The target is a sugar phosphate isomerase/epimerase from Corynebacterium, possibly just one domain of it: MNIILSGTFTTRQDFFTLLGRAVWGVERSAPTNLDGMVDLIRESGLSSITVTGSWQVDTLDSERIEEVCDDLDVALKLNF

The starting binder is a nanobody, numbered sequentially along its chain: EVQLVESGGGLVQAGGSLRLSCVASGITYPLKNMAWYRQPPGNERDWVATISSDDPFYADSVKGRFTVSRDNAKNTLYLQMNSLEPEDTATYYCWDFLRRIWGQGTLVTVSS

Modelled complex:
Amino acid sequence: MNIILSGTFTTRQDFFTLLGRAVWGVERSAPTNLDGMVDLIRESGLSSITVTGSWQVDTLDSERIEEVCDDLDVALKLNF
Amino acid sequence: EVQLVESGGGLVQAGGSLRLSCVASGITYPLKNMAWYRQPPGNERDWVATISSDDPFYADSVKGRFTVSRDNAKNTLYLQMNSLEPEDTATYYCWDFLRRIWGQGTLVTVSS
Repeated sequence: MNIILSGTFTTRQDFFTLLGRAVWGVERSAPTNLDGMVDLIRESGLSSITVTGSWQVDTLDSERIEEVCDDLDVALKLNF
Repeated sequence: EVQLVESGGGLVQAGGSLRLSCVASGITYPLKNMAWYRQPPGNERDWVATISSDDPFYADSVKGRFTVSRDNAKNTLYLQMNSLEPEDTATYYCWDFLRRIWGQGTLVTVSS
């Protein structure tokens, strides 16, 4: 499963919200933490996430998101 | 503190080759989402190449001449530049999309 998220991402929750909508739809609550992101990836068989637009998530949260993706073999592509 | 340091610039004749390096320090993760930009004298920074995970992308002006690559064991991003032209003269910068940091730049001068 490969998804594209587009927007201005200023917090990690901005990323989790769009990720949840893309994978779980609008009827299920999006992840609110990294453990929820892990659950989402494991349930979906997600292979890649491409982010377009603007990535402004702070450095610490950005590194933790990348670490989760790397650990679960998901290609996180921050392509702007 | 994470820092990016470019090297490998210099003076080269048109048609020549250079390989630029961008070494990251203070990081514990691979350089997955990186780019090269260049700033010609008196101009704005222009995009040159991006590597997103393992997928490279290039500006039209450098396709077929430049190759971006990464060595995760050395935390190093490379730009191999072949068939250099005088319009390639610029200060070359690496950019980390994840951390939103620039390197200090390395000057490339291509003489005709």

The site combines an acidic helix, bearing the target's Glu63, Glu66, Glu67 and Asp70, with a strand from Ala75 to Asn79 and nearby loops. The binder's CDR1 touches helix and strand, CDR2 meets the target's Lys77, and CDR3 reaches the helix and the loops. All structures and binding effects here, however plausible, are computed rather than measured.

Each variant puts one or two swaps into the binder and is compared with the current lead, initially the starting design.

If the current lead acquires Ser52His, which way would binding move? Downward, the prediction says. The binder's Ser52, in CDR2, only grazes the target's Lys77 and Leu78. With histidine, no reliable pose emerges, so crowding against the strand is only a guess.

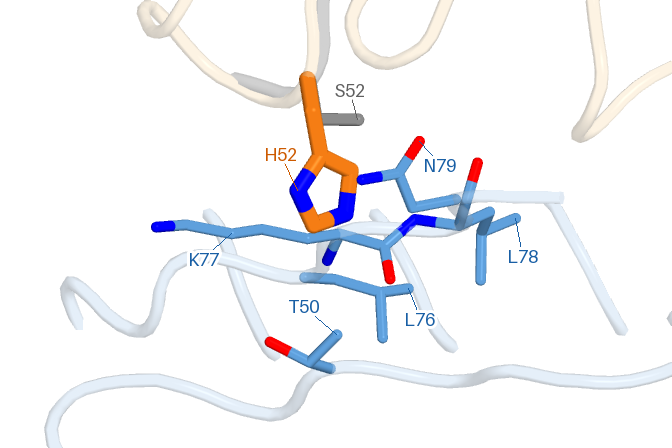
Ser52His overlaid on the earlier pose near the target's Leu76 to Asn79, with the old side chain gray, the new one orange and target residues blue. These views use one predicted model apiece and draw its polar contacts as dashes; only those that persist from model to model count as bonds in the text.

Is the Arg99His variant likely to gain or lose affinity? It is predicted to lose affinity. In CDR3, Arg99 lies against the target's Thr59 and forms a salt bridge with Glu63. The variant's pose is uncertain, but a shorter, mostly neutral histidine would plausibly serve this acidic helix less well.

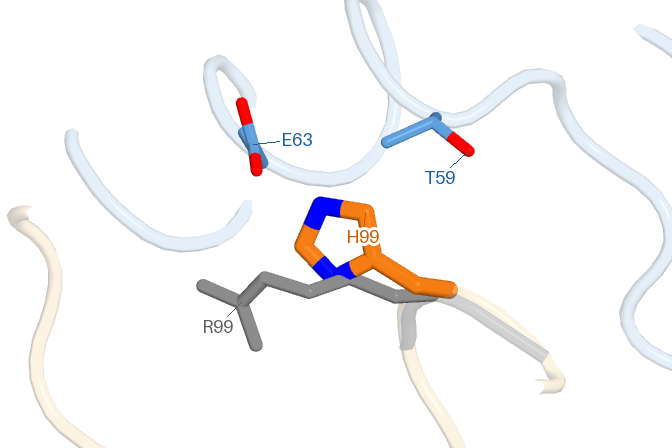
Arg99His overlaid on the earlier pose, beside the target's Thr59 and Glu63.

Is the variant with Ser53Tyr and Phe57Lys a poorer binder? No, it is predicted to be far better, and becomes the current lead. In CDR2, Ser53 touches only the target's Lys77, whereas tyrosine covers Ala75, Leu76 and Lys77 and hydrogen-bonds to the Leu76 backbone. Phe57 has no lasting contact, while lysine rests on the target's Asn79 and hydrogen-bonds to it. The binder's Tyr29 stops packing against Glu67. Both swaps add strand contacts, so neither can claim the gain alone.

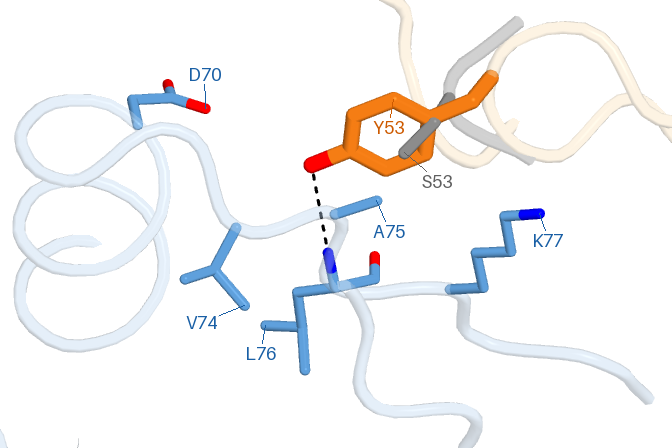
Ser53Tyr beside the target's Asp70 and Val74 to Lys77.

Does Thr50Ser hurt or help binding? It helps in the model, and is carried forward. Both residues merely brush the target's Phe80 from CDR2, and the binder's Arg100 loses a hydrogen bond to the target's Gln56 backbone. The contacts do not explain this gain.

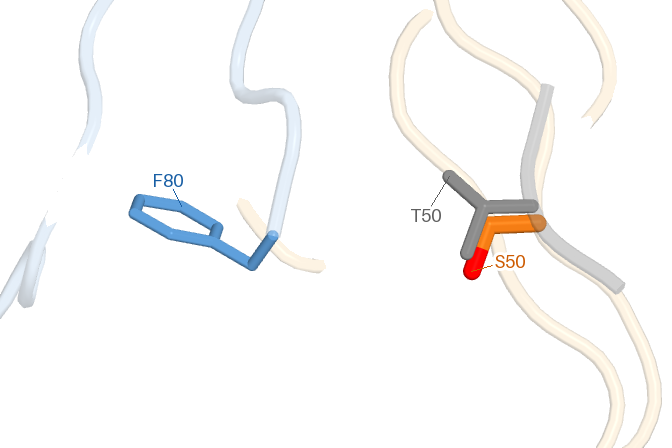
Thr50Ser beside the target's Phe80.

Would I regret ordering Tyr53Ile? Probably; predicted binding gets far worse. Isoleucine keeps only the contact with the target's Lys77, giving up Ala75, Leu76 and the backbone hydrogen bond. New helix contacts from the binder's Tyr29 and Leu98 do not compensate. A branched side chain apparently cannot cover the strand as a flat ring does.

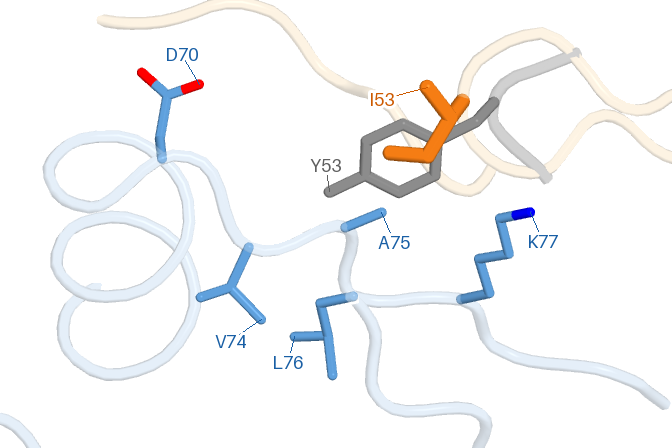
Tyr53Ile beside the target's Asp70 and Val74 to Lys77.

With Asn33Leu and Ser52Trp together, where would binding go? Sharply downward, most likely. In the current lead, CDR1's Asn33 hydrogen-bonds to the backbone of the target's Leu76 and Leu78, and Ser52 to that of Leu78. The variant has no dependable pose. Leucine's side chain cannot make such bonds and tryptophan may be too large, but the two effects cannot be separated.

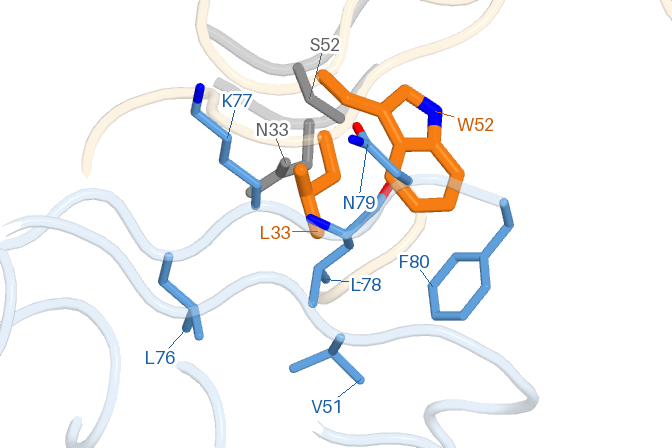
Asn33Leu and Ser52Trp overlaid on the earlier pose, near the target's Val51 and Leu76 to Phe80.

Should Arg100Gln gain or lose affinity? A loss is expected. Arg100, in CDR3, rests against the target's Gln56. Glutamine trades that for a hydrogen bond to the target's Trp55 backbone, while the binder's Tyr29 gains one to Glu67. Arginine's length, or its charge near an acidic surface, may be worth more.

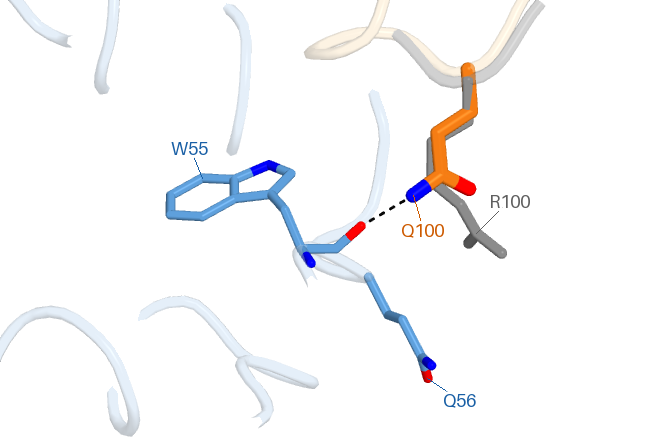
Arg100Gln beside the target's Trp55 and Gln56.

Does the Tyr53Asp variant bind more poorly than the current lead? Yes, it is modelled as poorer. Aspartate touches the target's Ala75 and Lys77 but loses Leu76, although the binder's Tyr29 picks up helix contacts. The missing ring again seems costly. A negative charge near Lys77 may be why the drop is milder than with isoleucine.

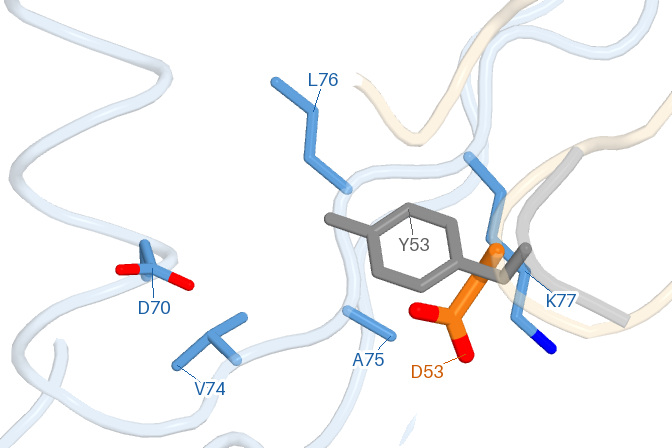
Tyr53Asp beside the target's Asp70 and Val74 to Lys77.

Does Leu98Trp help or hurt? It hurts predicted binding. CDR3's Leu98 sits between helix and strand, against the target's Trp55, Ser62, Glu66 and Leu78. Tryptophan adds the target's Val51 and Leu76 but leaves Ser62. Although the binder's Tyr29 and Lys57 gain contacts, its Asn33 loses the hydrogen bond to Leu78, suggesting that the extra bulk disturbs the fit along the strand.

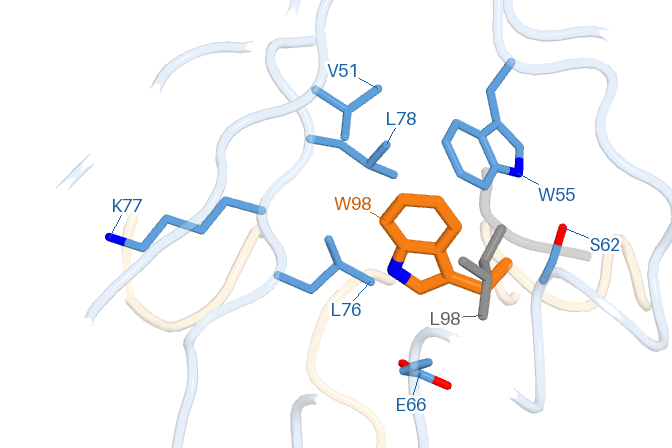
Leu98Trp among the target's Val51, Trp55, Ser62, Glu66, Leu76 and Leu78.

Is Tyr29Arg a swap I'd regret ordering? No, it greatly improves predicted binding and joins the current lead. Tyr29, in CDR1, has no stable contact at this stage. Arginine lies along the target's Glu66, Glu67 and Asp70, forming salt bridges with the latter two. A long, positive side chain appears well matched to these clustered carboxylates.

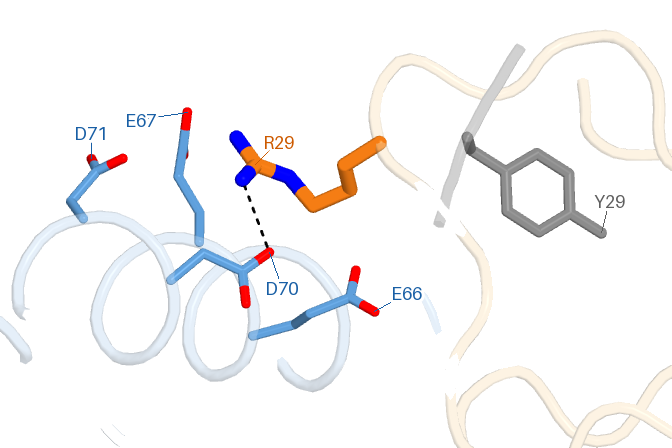
Tyr29Arg beside the target's Glu66, Glu67, Asp70 and Asp71.

If the current lead takes on Pro56Ile, which way does binding move? Probably nowhere; the prediction stays flat, and proline remains. Neither residue holds a contact with the target from this CDR2 position, which may explain the tolerance. Elsewhere, the binder's Leu98 gains a contact with Glu63 and Arg99 loses one with Thr59.

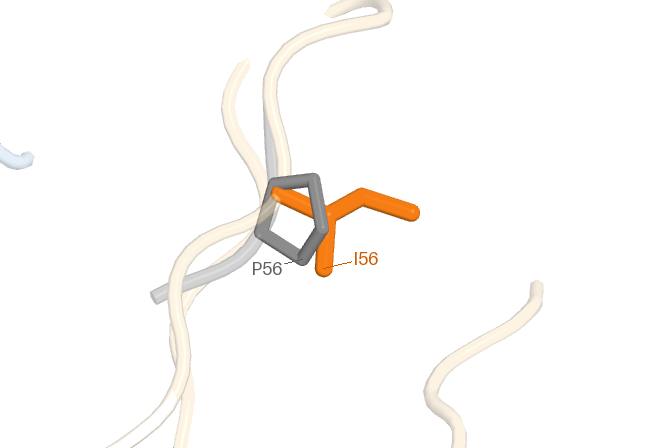
Pro56Ile, with no target residue near enough to draw.

Is Arg29Gly likely to raise or lower affinity? It is predicted to lower it greatly. With no side chain, glycine gives up the salt bridges to the target's Glu67 and Asp70, and all packing there and on Glu66. This supports the reading that arginine anchors CDR1 to the helix.

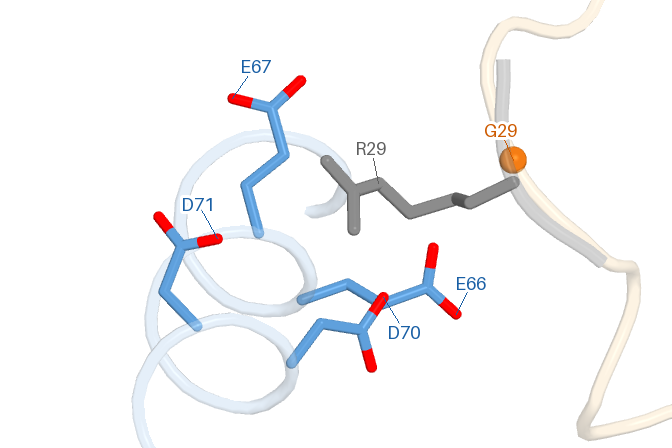
Arg29Gly beside the target's Glu66, Glu67, Asp70 and Asp71.

Is the Ser52Ala variant a poorer binder? No, it is computed to be about equivalent, and serine stays. Alanine settles against the target's Lys77, which serine only skims, and a few CDR3 contacts shift. Set beside the histidine result, this suggests that small size matters more here than a hydroxyl.

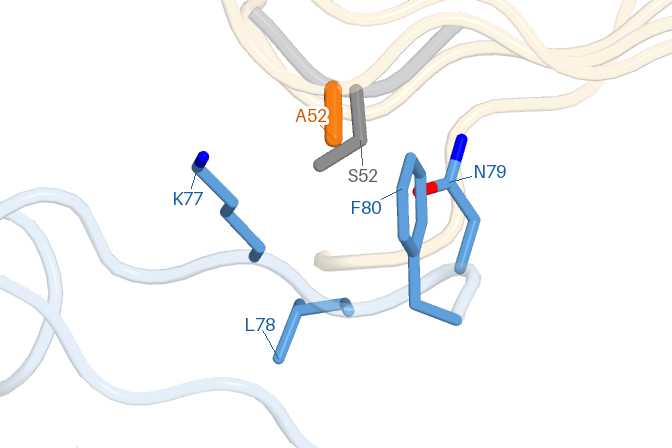
Ser52Ala beside the target's Lys77 to Phe80.

Does Lys57Tyr hurt or help? Neither, by the prediction, so lysine is kept. Tyrosine replaces the hydrogen bond to the target's Asn79 with packing against the same residue. A positive charge therefore seems unnecessary here.

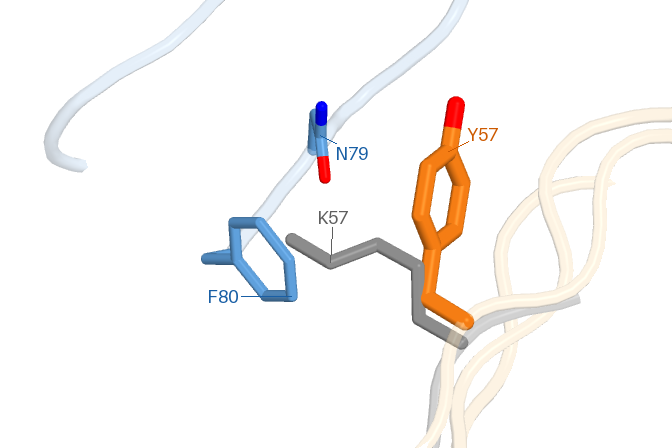
Lys57Tyr beside the target's Asn79 and Phe80.

Would ordering Asn33Ser be cause for regret? Not really; expected binding is about unchanged, and asparagine stays. Serine still touches the target's Leu78 and bonds to its backbone, but drops the bond to Leu76. The binder's Lys32 gains a salt bridge with Glu66, and CDR3 contacts shift. A smaller polar residue appears sufficient.

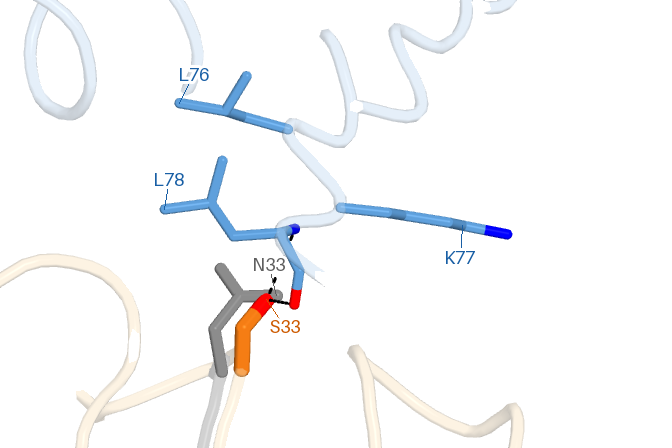
Asn33Ser beside the target's Leu76, Lys77 and Leu78.

Given Arg99Ala, in which direction would binding go? Steeply downward, the model suggests. Arg99 now forms salt bridges with the target's Glu63 and Glu66, whereas alanine offers only a backbone hydrogen bond to Thr59. The binder's Arg29 shifts to pair with Glu63, abandoning Glu67. Together with the histidine variant, this points to a need for both reach and positive charge.

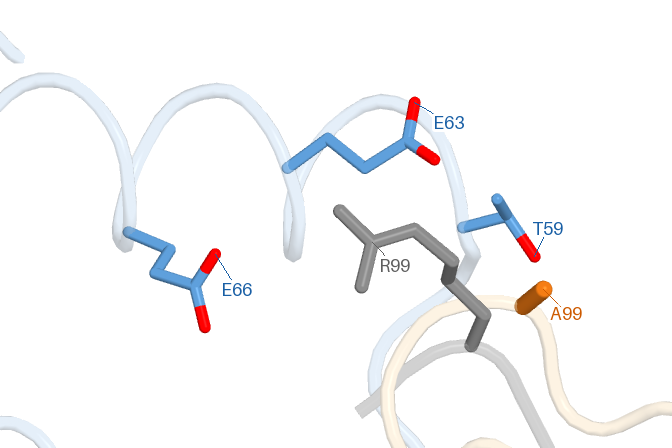
Arg99Ala beside the target's Thr59, Glu63 and Glu66.

Should Tyr53Phe gain or lose affinity? Likely neither; predicted affinity holds, and tyrosine is retained. Phenylalanine covers the target's Ala75, Leu76 and Lys77 without the backbone hydrogen bond. Since isoleucine and aspartate both fall short, the aromatic ring seems to be what counts.

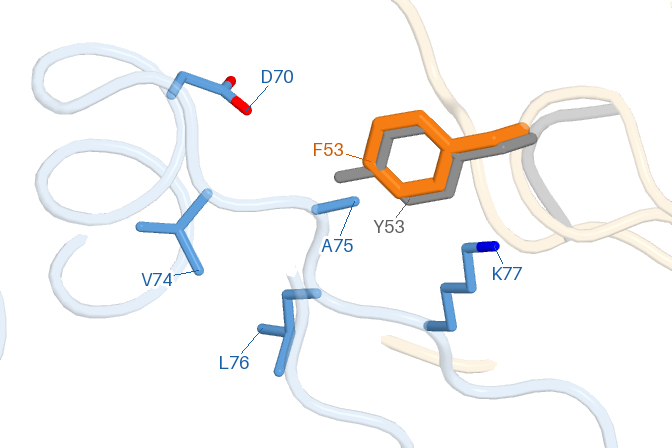
Tyr53Phe beside the target's Asp70 and Val74 to Lys77.

Is the Phe97Tyr variant poorer than the current lead? No, it is modelled as roughly equal, and phenylalanine stays. Either ring at this CDR3 position lies against the target's Leu78 and Phe80, and the added hydroxyl finds no new partner.

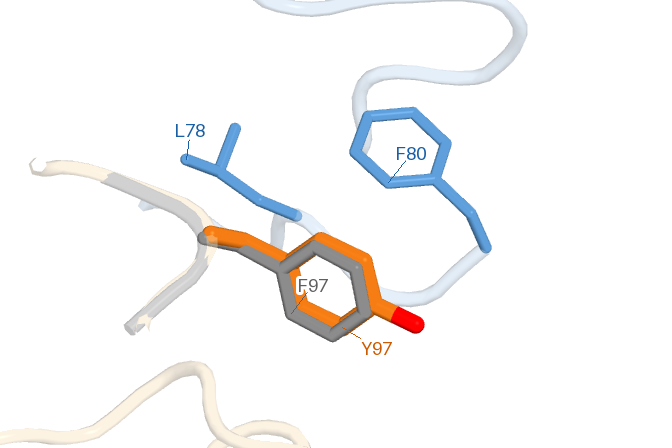
Phe97Tyr beside the target's Leu78 and Phe80.

The best design overall carries Tyr29Arg, Thr50Ser, Ser53Tyr and Phe57Lys. It has a confidently modelled interface and is predicted to bind far better than the start: EVQLVESGGGLVQAGGSLRLSCVASGITRPLKNMAWYRQPPGNERDWVASISYDDPKYADSVKGRFTVSRDNAKNTLYLQMNSLEPEDTATYYCWDFLRRIWGQGTLVTVSS

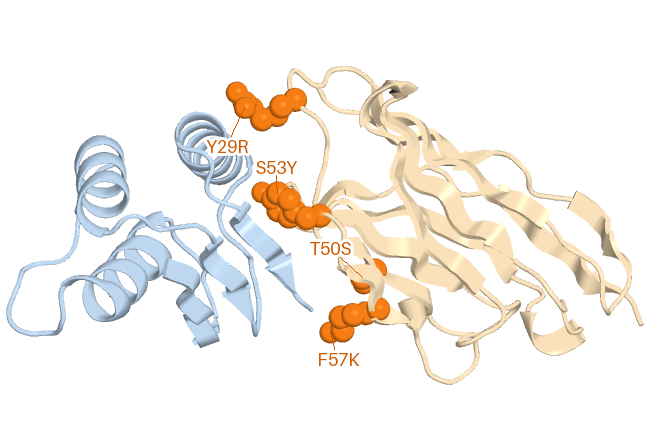
The final complex, with the target pale blue, the binder pale orange and the side chains that differ from the start as orange spheres.

Against this target, the predictions favor long, positive side chains facing the acidic helix, above all arginines at binder positions 29 and 99. Arginine is also preferred to glutamine at 100. Along the strand, they favor an aromatic ring at binder position 53, a small residue at 52 and a small polar one at 33 that can bond to the target's backbone. Serine beats threonine at 50, for unclear reasons.

The binder's Leu98 and either phenylalanine or tyrosine at 97 supply hydrophobic packing around the target's Leu78, while positions 56 and 57 tolerate the alternatives tried. The binder's Lys32 and Asp55 form salt bridges with the target's Asp70 and Lys77, but are untested. The predictions argue against shortening the arginines, removing the ring at 53, or adding bulk at 52 or 98.